Mutational analysis of a minibinder against a 4'-phosphopantetheinyl transferase domain-containing protein

The starting design was a 74-residue minibinder with three helices. Its second and third helices lay against the target, a 4'-phosphopantetheinyl transferase domain-containing protein from Pseudonocardiaceae.

Target sequence: MFTRTRIVRVAAGIWVATGPLPRGMRESAAAWRLLRRLLRVVVPSAAADDVVTHPGGKPYLRGHRELGISVSHDRGAVAACVGVDRAVGVDVQVPDGSLERAWAWTVREALVKTTGEGLAGRPWDIDVPPGRGSGTWRSCHWVSLRGRSSIPVSYAYRKEAR

Starting design: DDDDDRRFRRLVREFEDFLDRLREELDDDDEDIFFSVRRRYRKYVGDRGSERQLRRFRREVEELFDEIRRRRRR

Modelled complex:
Amino acid sequence: MFTRTRIVRVAAGIWVATGPLPRGMRESAAAWRLLRRLLRVVVPSAAADDVVTHPGGKPYLRGHRELGISVSHDRGAVAACVGVDRAVGVDVQVPDGSLERAWAWTVREALVKTTGEGLAGRPWDIDVPPGRGSGTWRSCHWVSLRGRSSIPVSYAYRKEAR
Amino acid sequence: DDDDDRRFRRLVREFEDFLDRLREELDDDDEDIFFSVRRRYRKYVGDRGSERQLRRFRREVEELFDEIRRRRRR
Repeated sequence: MFTRTRIVRVAAGIWVATGPLPRGMRESAAAWRLLRRLLRVVVPSAAADDVVTHPGGKPYLRGHRELGISVSHDRGAVAACVGVDRAVGVDVQVPDGSLERAWAWTVREALVKTTGEGLAGRPWDIDVPPGRGSGTWRSCHWVSLRGRSSIPVSYAYRKEAR
Repeated sequence: DDDDDRRFRRLVREFEDFLDRLREELDDDDEDIFFSVRRRYRKYVGDRGSERQLRRFRREVEELFDEIRRRRRR
């Protein structure tokens, strides 16, 4: 379980935050609170902007469409991701069985969140080699935070800027 | 609205029953697909809660499994 909030610039223009669930807070609320905290670091003018949802469920910032955003939560762990001029996705999974399976699924989920496809992206068909820390899938790059996160967390982003 | 809440809870129970029946007909090869569907379902219900969106998600799942069945018949 995460014990403290961390904010890391993981690549040029891409930031990931992770943290625990505050006592008494719903996981979704905690994930969005973490995103706004991350935005205060990266683009302070965006931190209070309205979050809007595309019909397929992918969120965006009304006044900052150039910023890719994503949040994730699982059993008391929360994560957020911001990409400048990039579509991004992030996923966190507390293992329930195999640790290797959890790592692979954070990659699959982060990828389909980046594209916004949901089930149509067929995450179960995405090949994630065991133990691999990064890779590509279609027009996206993905990275697992192996060795940098105590709980499986992966992020993904489109190769080309938006 | 109390009526909206009752309909939503009924749709959730109906979808849970649907997922249980779906699991009964799955092969071992489909376990990852079912895992993905159930995980999204739980997060979807917890995060969003709207009747319209739950019905849309259910249709997506039904279409997915119809496609899987078609592949297996031949």

Binder residues I33, F35, S36 and V37 in helix 2, with F57 and L64 in helix 3, covered a hydrophobic surface formed by target W105, L119 and W124. Salt bridges joined binder D32 to target R101 and R108, binder R39 to target D91, and binder R40 to target E109. In the loop between these helices, D47 reached target S28 and H73.

All structures and effects came from comparing computed models of the complex, and none was measured. Each mutant was built from and judged against the reference, meaning the best design up to that point. Mutations always refer to the binder.

(1) The helix 2 mutations D32->E, I33->T, F35->L and R40->T gave a much lower predicted affinity. In the reference, these positions supplied salt bridges to target R101, R108 and E109 and packing against W105 and W124. The mutant could not be placed reliably on the target, so its contacts were unknown and no single mutation could be blamed.

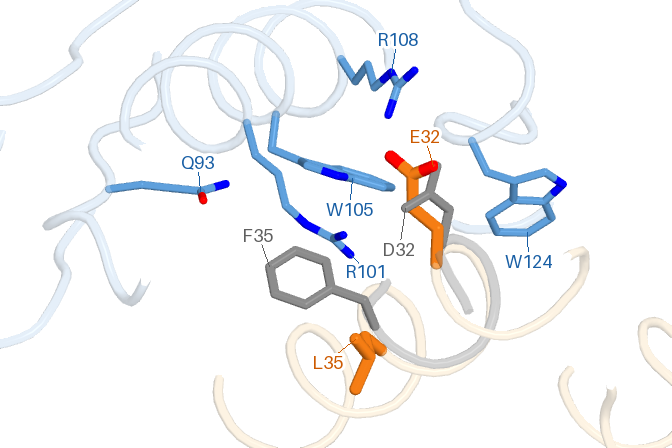
D32->E and F35->L laid onto the reference pose near target R101, W105 and R108, with old side chains in gray, new ones in orange and target residues in blue. The close-ups each come from a single predicted structure, whose polar contacts are dashed; the text follows the consensus of the predictions, so the two can differ.

(2) With S36->V and K43->A in helix 2, predicted affinity was essentially unchanged. Valine kept the serine's contacts with target W105 and W124 and added P123, while alanine gave up a hydrogen bond to the backbone of target H73. Binder D32 also lost its salt bridge to target R108. Gains and losses may have cancelled, and neither mutation was kept.

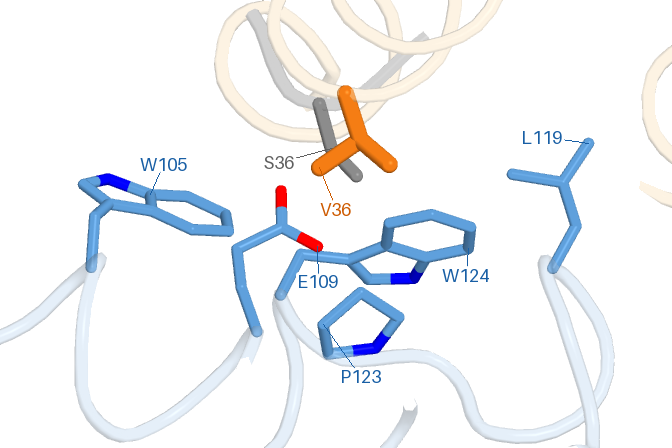
S36->V beside target W105, P123 and W124.

(3) Combining R39->K in helix 2, R48->W in the loop and L64->F in helix 3 made the modelled interface deteriorate sharply. R39 had engaged target D91, V92 and Q93, L64 had rested on target W124, and R48 had no stable partner. Shorter reach at 39 or extra bulk at 64 might have mattered, but there was no dependable pose to confirm either.

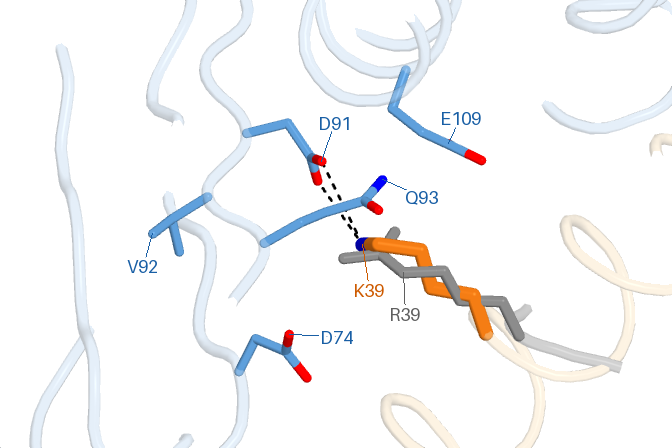
R39->K near target D91, V92 and Q93.

(4) The mutant carrying D32->T, F35->P, R40->K and R48->Y had a far lower predicted affinity. It removed the carboxylate facing target R101 and R108 and the ring on W105, and shortened the side chain paired with E109. Proline lacks a backbone NH and may also have disturbed helix 2, although the binding geometry was too uncertain to tell.

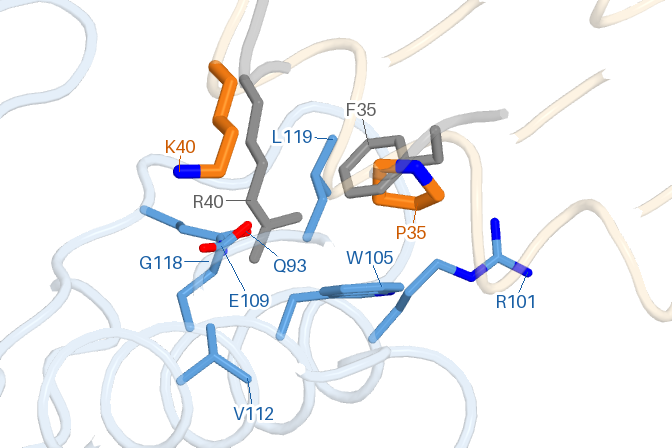
R40->K and F35->P with target W105, E109 and L119.

(5) After F35->N, S36->D and R40->M, the modelled interface deteriorated. No reliable placement emerged. Judging from the reference, an amide and a charged group would be poor partners for the rings of target W105 and W124, and methionine could not replace the salt bridge to target E109.

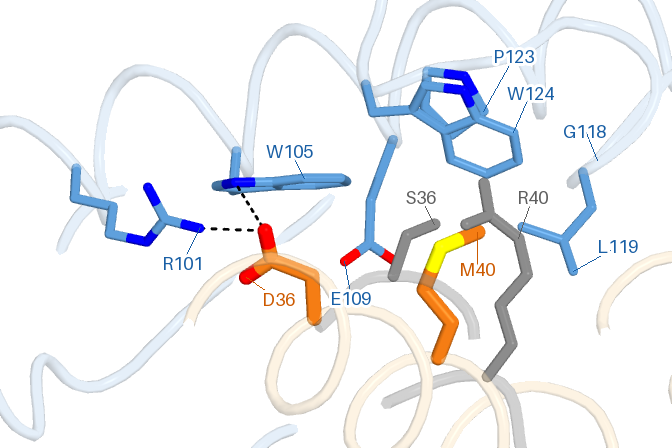
R40->M and S36->D with target W105, E109 and W124.

(6) I33->A together with S36->A left predicted affinity about where it was. Both alanines retained the original packing, A33 on target W124 and A36 on target W105 and W124, while contacts elsewhere were both gained and lost. Small nonpolar groups thus seemed tolerable here, but the starting design remained the reference.

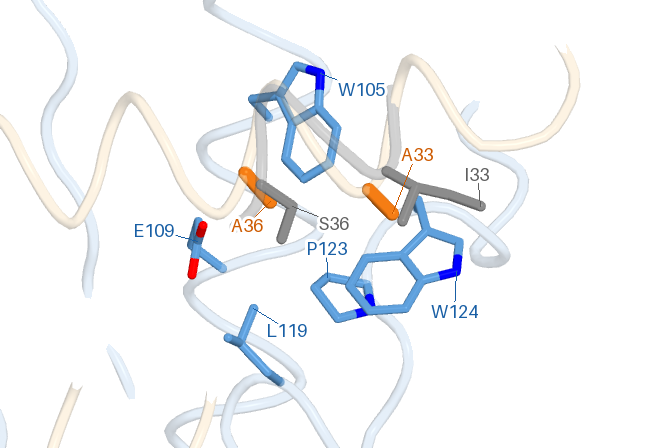
S36->A and I33->A next to target W105 and W124.

(7) For F35->N, R39->E and L64->M, predicted affinity was lower. The mutations altered the packing partners of target W105 and W124 and reversed the charge facing target D91. Because the mutant had no well-defined position on the target, their contributions could not be traced.

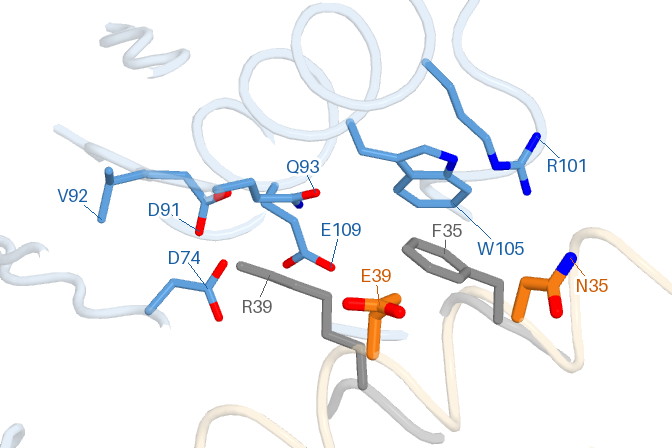
R39->E and F35->N near target D91, Q93 and W105.

(8) D32->E and S36->M improved the modelled interface. The longer glutamate kept the salt bridges to target R101 and R108 and formed a hydrogen bond to W105. Methionine spanned target W105, L119 and W124, plausibly filling a hydrophobic space that serine had left open, although binder V37 and R40 lost their contacts with L119. Both mutations entered the reference, with their separate shares unknown.

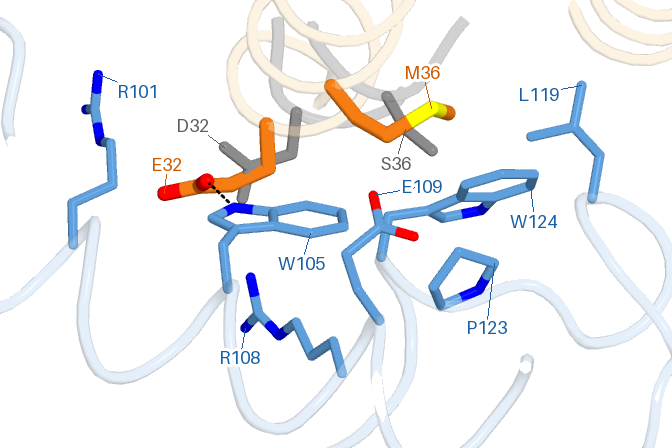
S36->M and D32->E among target R101, W105, R108, L119 and W124.

(9) Introducing E31->M, I33->T and R40->I in helix 2, with R72->A in helix 3, lowered predicted affinity greatly. E31 and R40 had formed salt bridges with target R101 and E109, respectively, which neither replacement could make. I33 had lain against target W124, and R72 had no lasting contact. Lost charge pairing was a plausible cause, but the mutant's pose was unresolved.

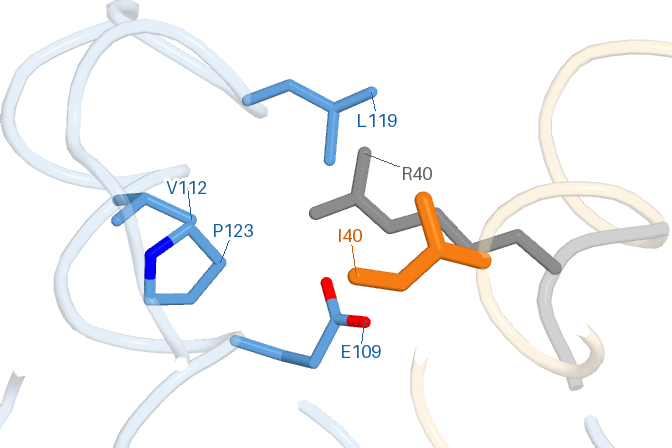
R40->I beside target E109, V112 and L119.

(10) The pair F35->L and R40->T caused the modelled interface to deteriorate. Phenylalanine had packed against target R101 and W105, whereas leucine only grazed R101. Threonine, short and uncharged, made marginal contact with target E109 in place of a salt bridge. Binder E31 and D47 also lost polar contacts with target R101 and S28, respectively.

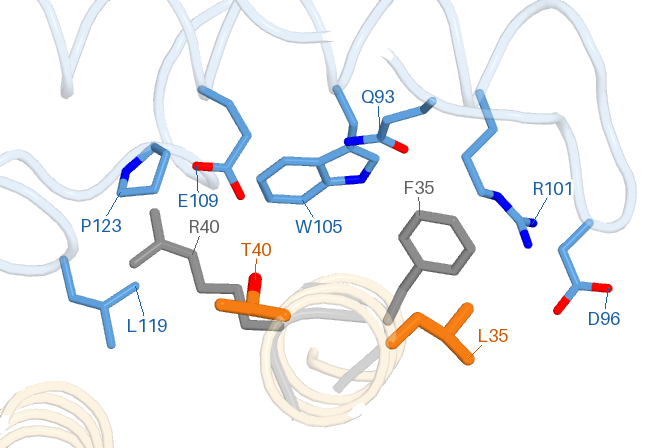
F35->L and R40->T with target R101, W105 and E109.

(11) E16->N in helix 1, F35->L and R39->E in helix 2, and S50->N in the loop gave a higher predicted affinity. N50 made a new hydrogen bond to target H73, while N16 stayed out of contact and L35 only brushed target R101 and W105. E39 traded salt bridges with target D91 and E109 for a hydrogen bond to Q93 and packing on W105, and sat near the like charge of target D74. These mixed changes did not clearly explain the gain, but the tolerance of L35 suggested that R40->T had been the costlier change in mutant 10. All four mutations were carried forward.

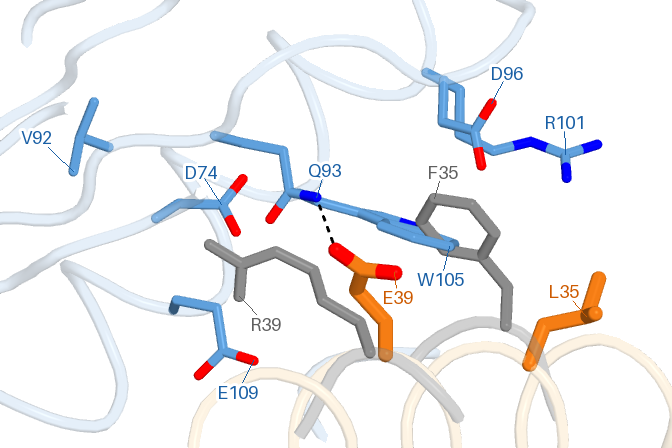
R39->E and F35->L near target D74, Q93, R101 and W105.

(12) With L26->V in a loop, V37->I in helix 2 and R56->P in helix 3, the modelled interface improved. The larger I37 just reached target L119, and binder E60 gained a hydrogen bond to that residue's backbone. Proline kept the arginine's contact with target G56 but not G57, and V26 had no steady partner. A closer fit around target L119 may have been responsible. All three mutations joined the reference.

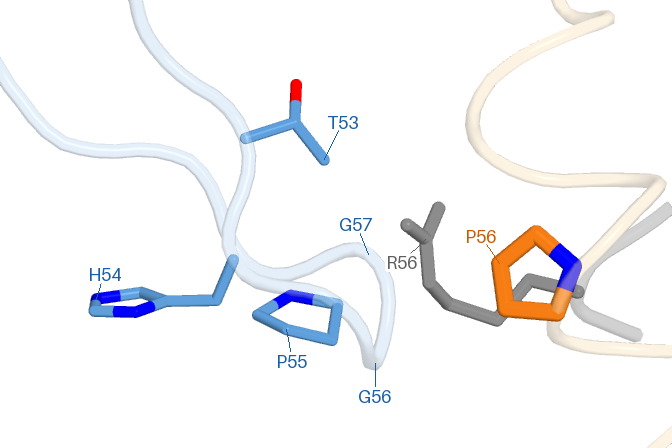
R56->P alongside target P55, G56 and G57.

(13) I33->T in helix 2 and Q53->E in helix 3 resulted in a much lower predicted affinity. Threonine still met target W124 but brought a hydroxyl to a nonpolar contact. Glutamate lost the glutamine's light contact with target T53 and G57, and binder D47 lost contacts with target R26 and E27. Either mutation could have contributed.

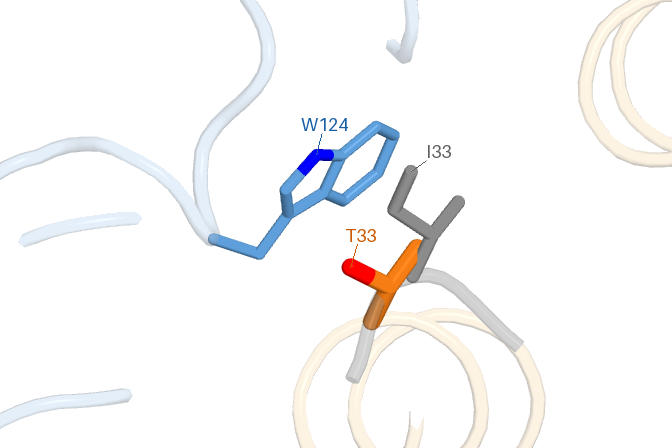
I33->T against target W124.

(14) When D5->E in helix 1 accompanied I33->T and Q53->E, predicted affinity was again far below that of the reference. Position 5 lost a faint contact with target R26, T33 stayed on target W124, and E53 again had no stable partner. The hydrogen bond from binder N50 to target H73 also disappeared. The two mutations shared with mutant 13 were the likely cause.

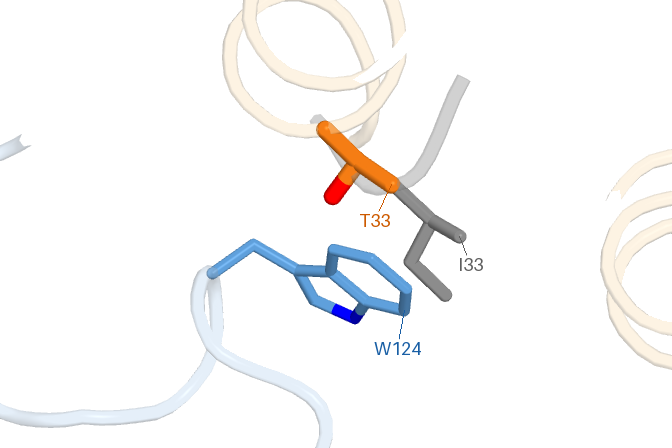
I33->T and the neighbouring target residue W124.

(15) Pairing I33->T with the reversion P56->R made the modelled interface deteriorate. T33 added a hydrogen bond to target W124 and R56 regained target G57, but binder E60 lost its bond to the backbone of target L119. The added contacts evidently did not compensate. Since alanine had been tolerated at 33, threonine's polarity seemed a likelier liability than its size, although it was never tested alone.

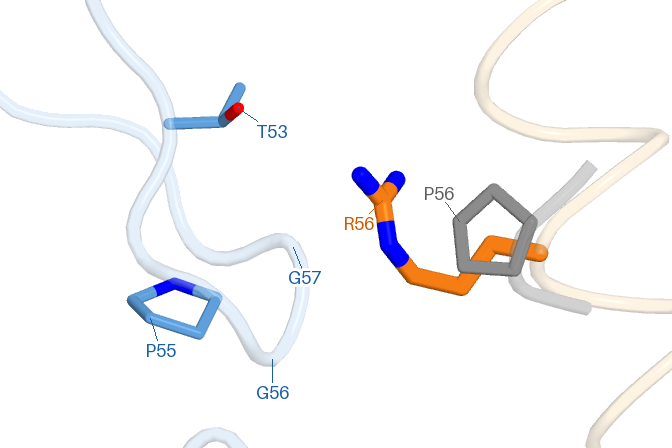
P56->R near target G56 and G57.

(16) The set I37->L, R40->Y, D47->E and R52->N lowered predicted affinity markedly. L37 and Y40 both packed against target L119, but tyrosine only leaned on target E109 where arginine had formed a salt bridge. D47 had hydrogen-bonded to target E27 and S28, whereas the longer E47 merely skimmed S28 and H73. In helix 3, N52 lost slight contacts with target T53 and G57. The extra packing apparently could not replace the polar contacts.

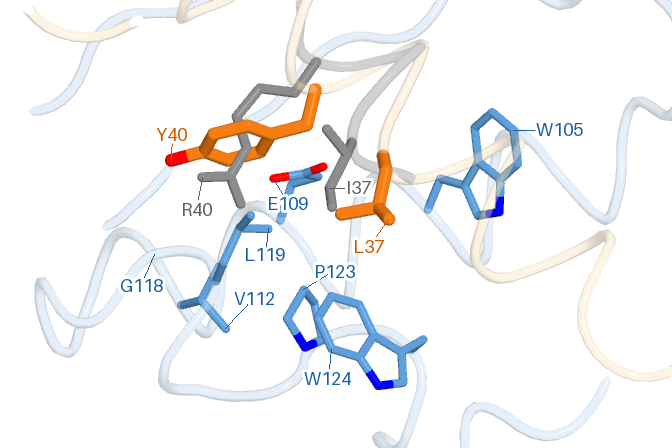
R40->Y and I37->L with target E109 and L119.

(17) With the loop mutations R48->E and G49->L, the modelled interface deteriorated severely. E48 removed a like-charge approach to target R26, which would ordinarily help. However, L49 lost the glycine's light contact with target S28, and binder E39 exchanged its contacts with target Q93 and W105 for a salt bridge to R75. The loop may have needed glycine's backbone freedom, but the contacts did not establish this.

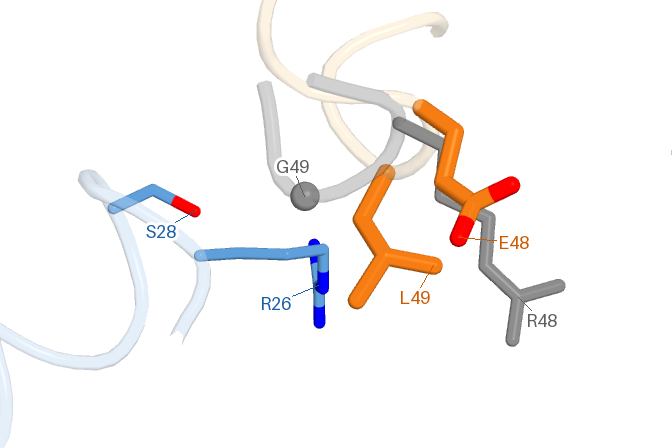
R48->E and G49->L beside target R26 and S28.

(18) M36->Y in helix 2 and E60->Q in helix 3 produced a higher predicted affinity. Tyrosine kept the packing on target W105, P123 and W124 and added a hydrogen bond to E109, a good match for a nonpolar site with an acidic edge. Q60 preserved the glutamate's contacts with target L119, which binder V61 now also touched, while binder E32 lost its salt bridge to target R108. The contacts pointed toward tyrosine, but its effect was not isolated. Both mutations were retained.

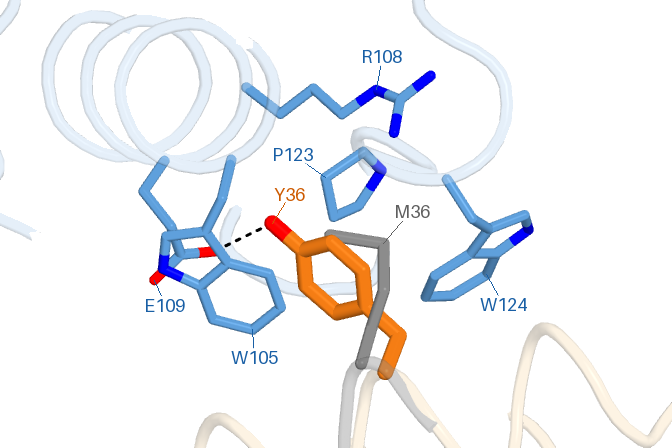
M36->Y among target W105, E109, P123 and W124.

Mutant 18 was the best design overall, with a confidently modelled interface and a predicted affinity far higher than at the start. Relative to the starting design, it carried E16->N, L26->V, D32->E, F35->L, S36->Y, V37->I, R39->E, S50->N, R56->P and E60->Q.

Final design: DDDDDRRFRRLVREFNDFLDRLREEVDDDDEEIFLYIRERYRKYVGDRGNERQLRPFRRQVEELFDEIRRRRRR

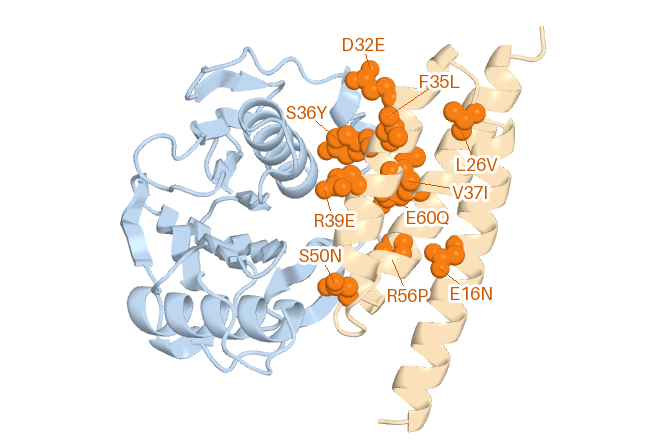
The final complex, with the target in pale blue, the binder in pale orange and side chains that differ from the start as orange spheres.

The predictions favored a binder that covered target W105, L119, P123 and W124 while satisfying the nearby charge of E109. In the best design, binder position 36 did both with a large aromatic side chain able to hydrogen-bond, and R40 supplied the salt bridge. Nonpolar residues at binder positions 33 and 64 covered W124, those at 37, 57 and 61 surrounded L119, and glutamine or glutamate at 60 could bond to its backbone. Around this core, the models favored polar partners: binder E39 for target Q93, binder R42 and K43 for target D74 and D91, and the short loop side chains D47 and N50 for target S28 and H73.

The predictions disfavored every mutant that replaced binder R40, even with lysine, and every one with threonine at 33. Asparagine or proline at 35, aspartate at 36, glutamate at 47 or 53, and the pair R48->E and G49->L also appeared only in poorer mutants. All were tested alongside other mutations, so the case for avoiding any one of them remained an inference.